A lone tryptophan sits on the helical face of this target, a TraR/DksA family transcriptional regulator from Microcella, near a stretch of aliphatic side chains bordered by acids and arginines. The binder is a nanobody, numbered sequentially rather than by an antibody scheme. All structures and binding changes here are computed by a model, not measured.

Target: MSNERDEHGAADALARRRAEAAARVEQMRHELRAVQSARSTNSDDDEHDPEGATMSQAWSQVSGVLDSAVRELDELDTALERVATGDYGICRRCGRAIDPARLDARPGAALCIDCARLAG

Starting nanobody: QVQLQESGGGLVQAGGSLRLSCAASGSIGGFHSSDWDRQAPGKQRELVATIIGRHVIFYADSVKGRFTISRDNAKNTVYLQMNSLKPEDTAVYYCNAKAYDDDDTPIYYWGQGTQVTVSS

Predicted structure:
């Protein structure tokens, strides 16, 4: 019995997760662009922050939230690439199956947890 | 202990080009996001360009169409290609980067800056 049907099911689930993550990235990109535009038009001195801008703090906060969404999107793209090449869920170093809980949390994982710790 | 080092600055005539590089001085496992900022004398620090993950990129309106941010993950290096340079691009350019460790803890890096001078 081939597990190609399971691979298609995994690909479908990953694609759905990717669509949701991409939508979050687009929403956060919109918000970040608004912060960026406000910064360029409103650059007066701000003694509250020694680095000199309250807009820099707003940028950092919004970009931090965007970072998480982009990390998830990139992980899902990696996972879909590995499904297409037939090595999704297989550790590239030792060849053993990667734990399903690890794949749920890190879909783009190329290494099992033990091999990932050895890589540093 | 890991620091970013900018390079590639210098003196260039208006209309010319420069390519800035930003490289880590040690092993960091790869950047998640990176920014280029600039500061001209007597002016506030300005965000120039940001790259997040694989393909999410933002530019300041003042440089859009002229500057291109890119990254080489194998070298842990971020680049800023600056074309059609104008005297108002004269500034110290700073590179910043963010990575995540295995516990999803953010690690921030910053450089000391490189001077870009554009003569008319």
């Amino acid at each position: 019995m081939s597990n190609e049907r399971d691979e298609h099911g995994a690909a479908d689930a990953l694609a759905r997760r990717r669509a949701e993550a991409a939508a979050r990235v687009e929403q956060m990109r919109h918000e970040l662009r608004a912060v960026q535009s406000a910064r360029s038009t409103n650059s007066d001195d701000d003694e509250h922050d020694p680095e000199g801008a309250t807009m820099s703090q707003a940028w950092s906060q919004v970009s931090g939230v965007l970072d998480s969404a982009v990390r998830e999107l990139d992980e899902l793209d990696t996972a879909l690439e590995r499904v297409a090449t037939g090595d999704y869920g297989i550790c590239r170093r030792c060849g053993r199956a990667i734990d399903p809980a690890r794949l749920d949390a890190r879909p783009g994982a190329a290494l099992c947890i033990d091999c990932a710790r050895l890589a540093g | 202990q890991v620091q970013l080092q900018e390079s590639g600055g210098g003196l260039v005539q208006a209309g010319g080009s420069l390519r800035l590089s930003c490289a880590a001085s040690g092993s960091i496992g790869g950047f998640h996001s990176s920014d280029w900022d600039r500061q001209a004398p007597g002016k506030q620090r300005e965000l120039v360009a940001t790259i997040i993950g694989r393909h999410v990129i933002f530019y300041a309106d003042s440089v859009k169409g002229r500057f291109t941010i890119s990254r080489d993950n194998a070298k842990n290096t971020v680049y800023l290609q600056m074309n059609s340079l104008k005297p108002e691009d004269t500034a110290v350019y700073y590179c910043n980067a963010k990575a995540y460790d295995d516990d999803d803890t953010p690690i921030y890096y910053w450089g000391q800056g490189t001077q870009v001078t554009v003569s008319s």

Each variant mutates the parent, the best design so far.

## Variant 1

What does Tyr59Asn/Asp104Ala do to the nanobody?

Prediction: binding is weaker. In CDR2, Tyr59 hydrogen-bonds through its backbone to the target's Gln36; in CDR3, Asp104 forms salt bridges with the target's Arg71 and Arg106. The variant has no reliable pose. Alanine cannot pair with arginine, a plausible cost, though either mutation could be responsible.

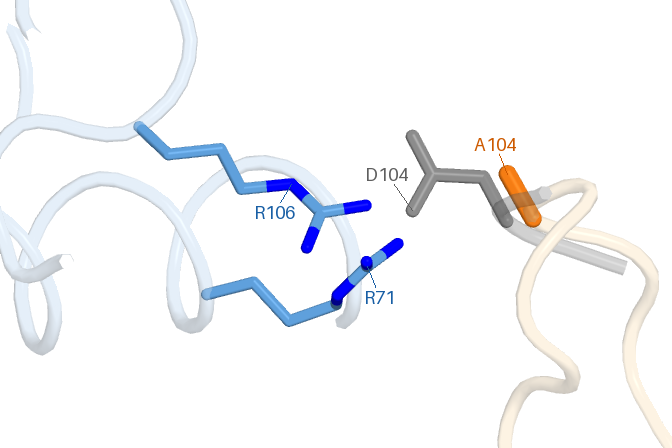
Asp104Ala overlaid on the parent's pose near target Arg71 and Arg106, with the old side chain gray, the new orange and target residues blue. In every panel, a dashed line is a polar contact in that particular model; some don't hold up in repeat predictions, and the text doesn't count them.

## Variant 2

How does Gly30Arg fare in CDR1?

Prediction: it weakens binding. Gly30 has no steady target contact, and the arginine variant cannot be placed confidently, so contacts offer no explanation.

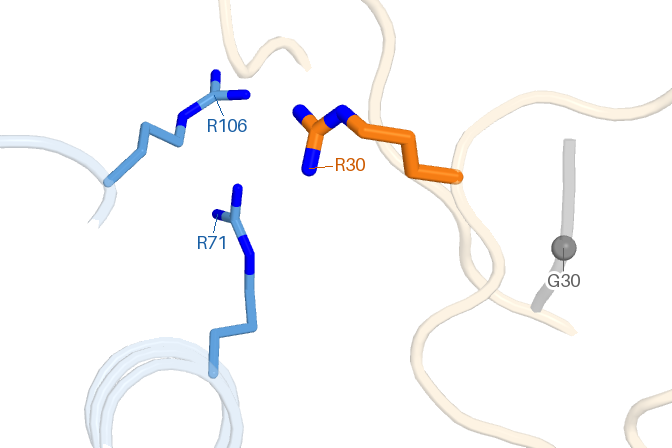
Gly30Arg overlaid on the parent's pose, with target Arg71 and Arg106.

## Variant 3

And Ile57Met/Tyr100His?

Prediction: weaker binding results. Ile57 in CDR2 only grazes the target's Arg29, while Tyr100 in CDR3 lies against its Arg71. Histidine's smaller ring may cover arginine less well, but the pose is uncertain and neither mutation is isolated.

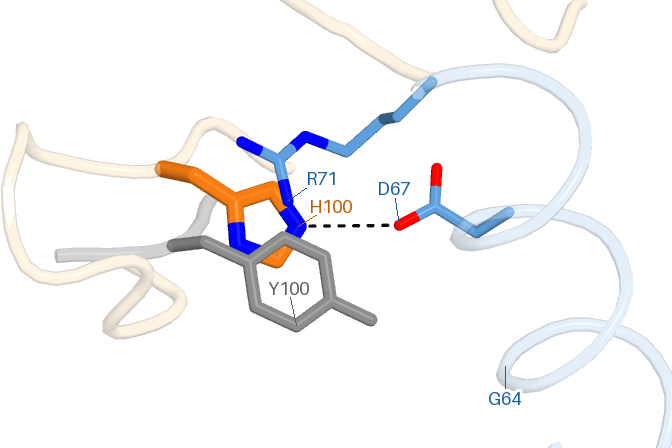
Tyr100His with target Asp67 and Arg71.

## Variant 4

What follows from His32Asp/Asp35Val, both in CDR1?

Prediction: binding is much weaker. His32 hydrogen-bonds to the backbone of target Asp67 and rests against Asp67, Val70 and Arg71; the binder's Asp35 just brushes the target's Trp59. No dependable pose emerges, but a new carboxylate beside Asp67 could be repelled.

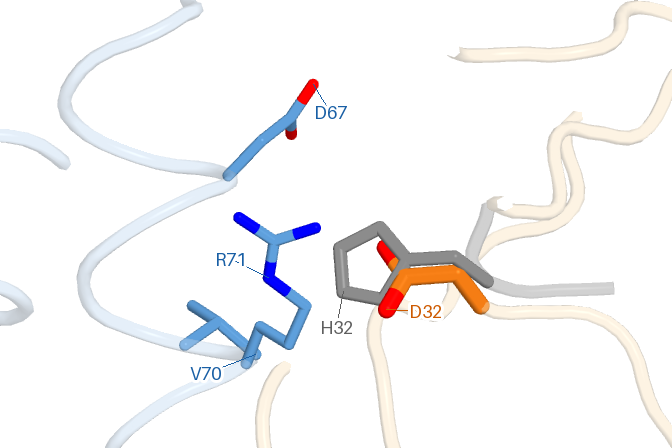
His32Asp with target Asp67, Val70 and Arg71.

## Variant 5

What about Asp35Met/Tyr59Phe?

Prediction: the pair binds more weakly. The variant's placement is unclear. Asp35 had little contact to lose, and phenylalanine could keep Tyr59's backbone bond to target Gln36, so the old contacts do not explain this.

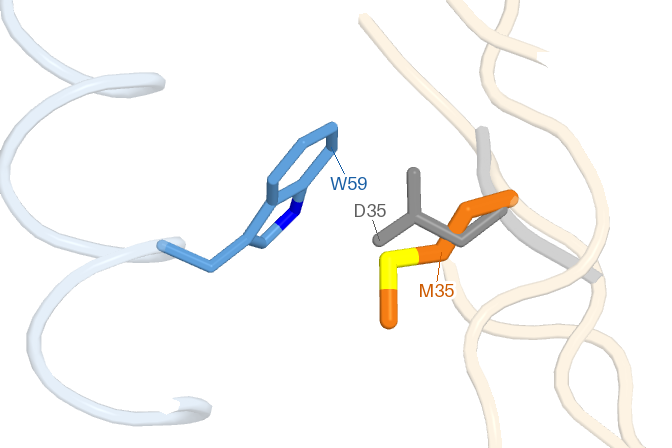
Asp35Met overlaid on the parent's pose near target Trp59.

## Variant 6

What does His55Tyr do in CDR2?

Prediction: binding is stronger. His55 had no steady contact. Tyr55 lies against the target's Val70, Leu73 and Asp74, hydrogen-bonds to Asp77, and makes a backbone hydrogen bond to Arg29. A large ring with a polar tip seems suited to this hydrophobic patch with an acidic rim, even though the binder's Arg54 loses contacts with target Asp74 and Thr78. This becomes the parent.

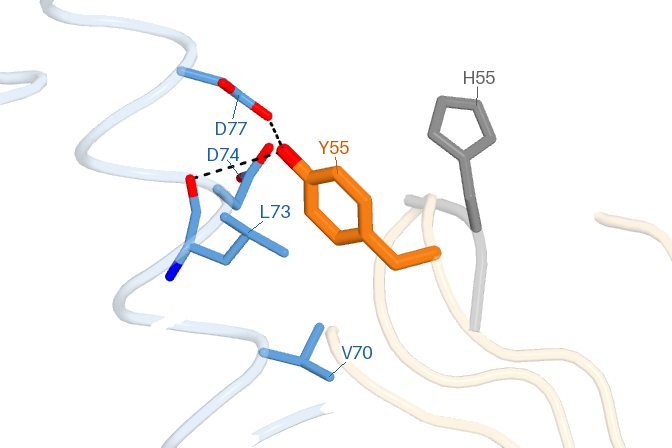
His55Tyr with target Val70, Leu73, Asp74 and Asp77.

## Variant 7

Where does Tyr55Ser/Tyr59His lead?

Prediction: to far weaker binding. The model finds no convincing pose. Serine is probably too short to cover target Leu73 and reach Asp77 as Tyr55 does, although replacing Tyr59, by the target's Gln36, may also contribute.

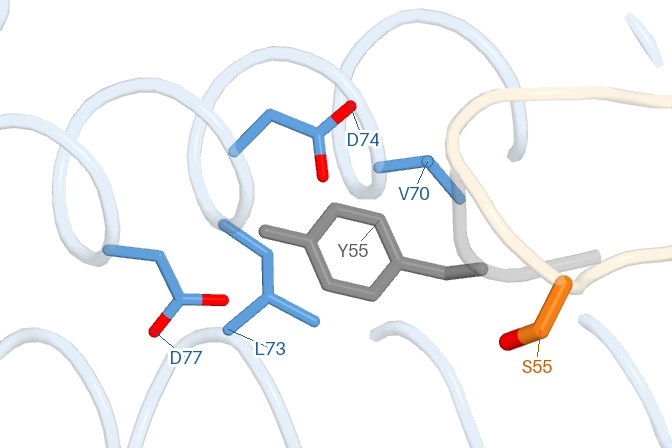
Tyr55Ser with target Val70, Leu73, Asp74 and Asp77.

## Variant 8

What happens with Tyr100Phe?

Prediction: binding is about the same. In this parent, Tyr100 also hydrogen-bonds to target Asp67. Phenylalanine loses that bond but still lies against Arg71, suggesting the hydroxyl is dispensable. The parent stays.

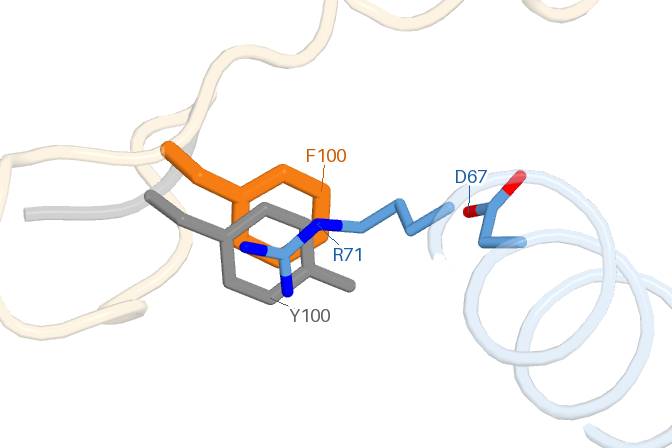
Tyr100Phe with target Asp67 and Arg71.

## Variant 9

How does the target receive Gly30Arg/Ser33Arg/Asp101Arg?

Prediction: with stronger binding. Arg30 now forms salt bridges with target Asp74 and Glu75. Ser33 only skimmed the target's Asp67, whereas Arg33 hydrogen-bonds to Ser63. In CDR3, Arg101 hardly makes contact, much like the aspartate before it, but neighboring Asp102 gains contacts with target Arg102 and Leu111.

Positive charge plausibly suits this acidic helix. Yet Gly30Arg alone weakened predicted binding in an earlier parent, so context appears to matter and no single arginine earns the credit. All three carry forward.

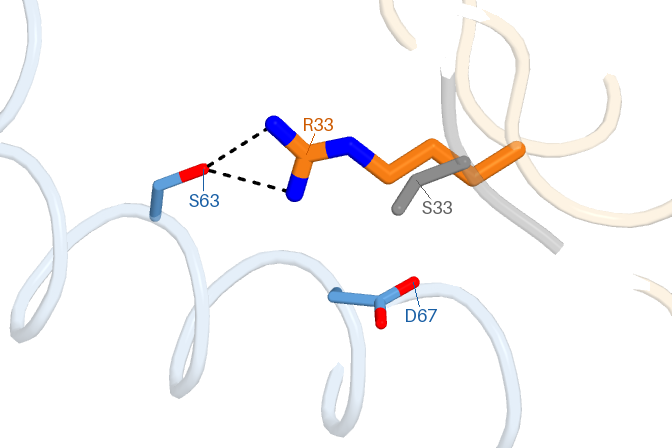
Ser33Arg with target Ser63 and Asp67.

## Variant 10

What comes of Arg30Lys/His32Glu/Val56Pro?

Prediction: binding weakens sharply. No trustworthy pose remains. Lysine keeps the charge that Arg30 offers target Asp74 and Glu75, but glutamate again puts an acid near Asp67. Proline may distort CDR2 where Val56 touches target Leu66 and Val70.

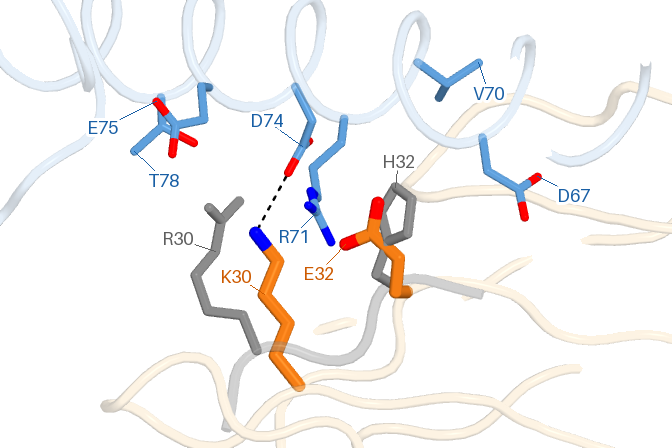
His32Glu and Arg30Lys with target Asp67, Arg71, Asp74 and Glu75.

## Variant 11

What does Asp103Tyr/Asp104Glu do in CDR3?

Prediction: binding is essentially unchanged. Asp103 touched target Ala116; Tyr103 hydrogen-bonds to Arg92 and, through its backbone, Arg71, and lies against Ala110 and Leu111. Glu104 keeps aspartate's salt bridges to target Arg71, Arg102 and Arg106. Contacts lost by the binder's Val56 and Asp102 may offset the gains. Neither mutation is kept.

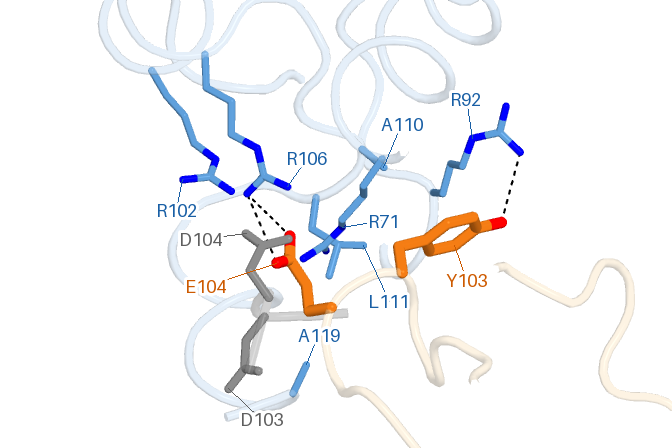
Asp104Glu and Asp103Tyr with target Arg71, Arg92, Arg102, Arg106 and Leu111.

## Variant 12

And His32Leu?

Prediction: there is no appreciable change. Leucine gives up histidine's hydrogen bonds to target Asp67 and its contact with Val70, but fits against Asp67 and Arg71. Neutral bulk apparently suffices. The parent is unchanged.

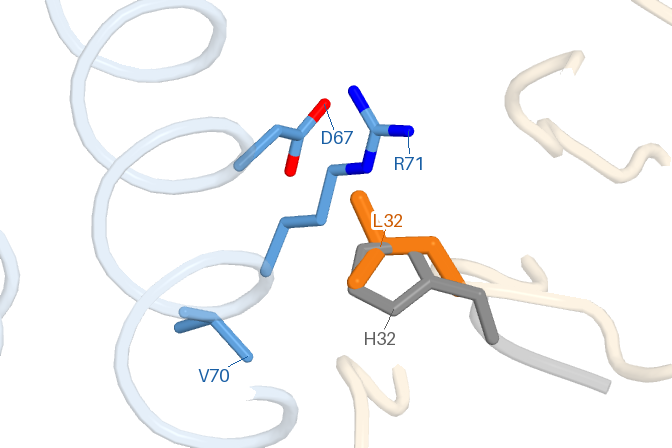
His32Leu with target Asp67, Val70 and Arg71.

## Variant 13

How does Arg33Ser/Tyr55His/Phe58Ile compare?

Prediction: it binds more weakly. Ser33 loses the hydrogen bond to target Ser63. His55 still touches target Leu73 and bonds to Asp74 and Asp77, but loses the backbone bond to Arg29. In CDR2, Phe58 spanned the target's Leu32, Arg33, Gln36 and Trp59; isoleucine reaches only Leu32. Smaller side chains probably cover too little, though the blame cannot be divided.

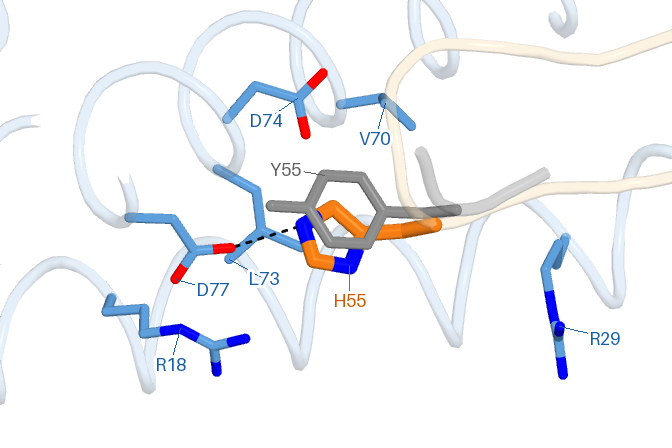
Tyr55His with target Arg29, Leu73, Asp74 and Asp77.

## Variant 14

What is the effect of Pro106Ser in CDR3?

Prediction: binding holds level. Neither side chain steadily contacts the target, which likely explains the indifference. Proline stays.

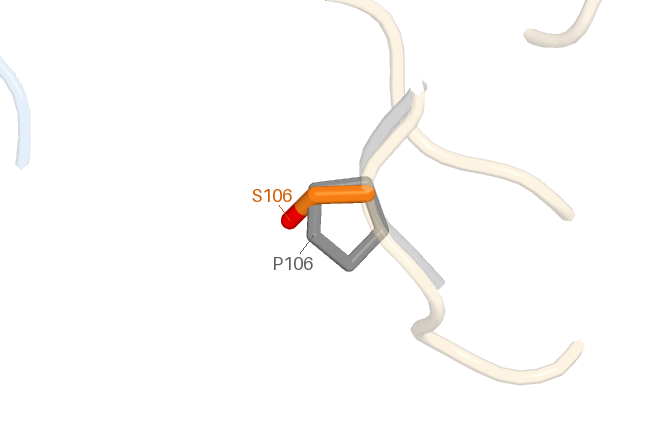
Pro106Ser, with no target residue close enough to draw.

## Variant 15

What does Tyr55Val/Phe58Gln/Tyr100Glu bring?

Prediction: much weaker binding. Three binder rings disappear, from beside target Leu73, Leu32 and Arg71 respectively, and the pose is unresolved. Lost aromatic packing is a reasonable suspect, without singling out one position.

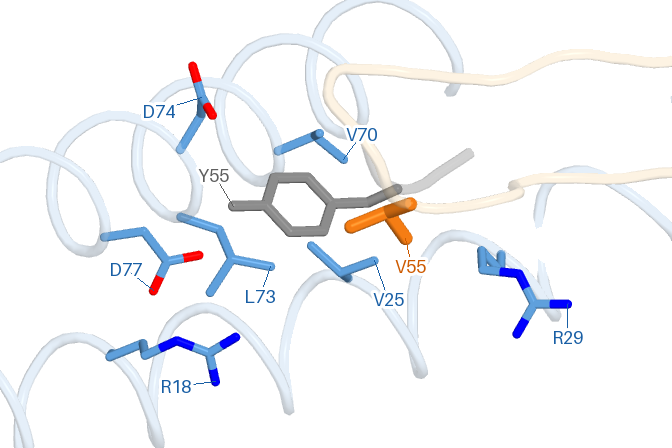
Tyr55Val with target Arg29, Val70, Leu73 and Asp77.

## Variant 16

What happens with His32Leu/Ile52Val?

Prediction: binding strengthens. Leu32 again trades hydrogen bonds for a fit against target Asp67 and Arg71. In CDR2, Ile52 touched target Leu66, Asp67 and Val70; valine touches only Val70. Since His32Leu alone changed little in this parent, the gain points to Ile52Val, at least alongside leucine. The contacts, which only diminish, do not say why. Both mutations carry forward.

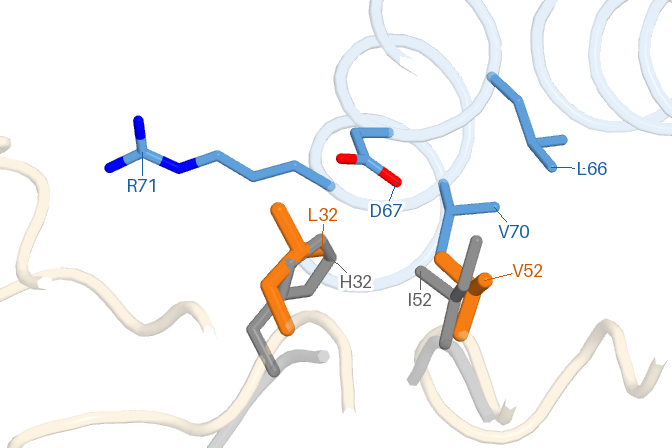
His32Leu and Ile52Val with target Leu66, Asp67, Val70 and Arg71.

## Variant 17

How does Leu32Ile/Arg54Ala/Arg101Pro fare?

Prediction: binding is far weaker. The variant cannot be positioned reliably. Alanine cannot make Arg54's salt bridges to target Asp74 and Glu81, a likely cost. Isoleucine may also fit differently against target Asp67 and Arg71, and proline may reshape CDR3, although Arg101 has no steady contact.

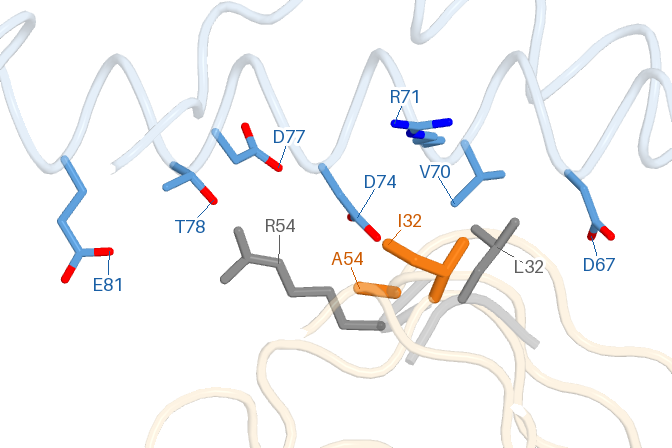
Leu32Ile and Arg54Ala with target Asp67, Arg71, Asp74 and Glu81.

## The resulting design

Variant 16 is the best overall, carrying Gly30Arg/His32Leu/Ser33Arg/Ile52Val/His55Tyr/Asp101Arg. Its predicted binding is far stronger than the starting nanobody's, with moderate confidence in the interface.

Final nanobody: QVQLQESGGGLVQAGGSLRLSCAASGSIGRFLRSDWDRQAPGKQRELVATIVGRYVIFYADSVKGRFTISRDNAKNTVYLQMNSLKPEDTAVYYCNAKAYRDDDTPIYYWGQGTQVTVSS

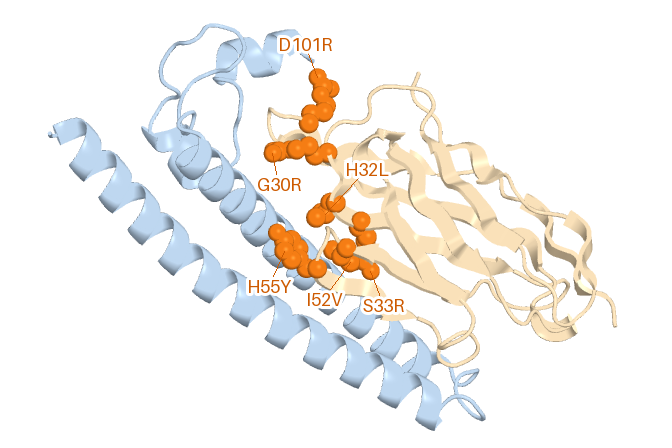
The final complex, target pale blue and binder pale orange, with side chains that differ from the start as orange spheres.

## What this target wants

The predictions favor aromatic and aliphatic side chains over the target's hydrophobic patches. The clearest case is the binder's Tyr55, covering target Val70 and Leu73 while bonding to Asp77. Binder Val52 meets target Val70, Phe58 meets Leu32, and framework Leu47 meets Trp59. Against target Arg71, the binder's position 100 accepts tyrosine or phenylalanine, and its position 32 leucine or histidine.

Around this core, the predictions favor complementary charge: binder Arg30 opposite target Glu75, Arg33 and Lys98 opposite Asp67, Arg54 opposite Asp74 and Glu81, and an acid at binder position 104 opposite Arg71 and Arg106.

They argue against an acid at binder position 32, shrinking the rings at 55, 58 and 100, replacing Tyr59, and removing the charge at 54 or 104. These cautions rest mostly on combined mutations, so each is tentative.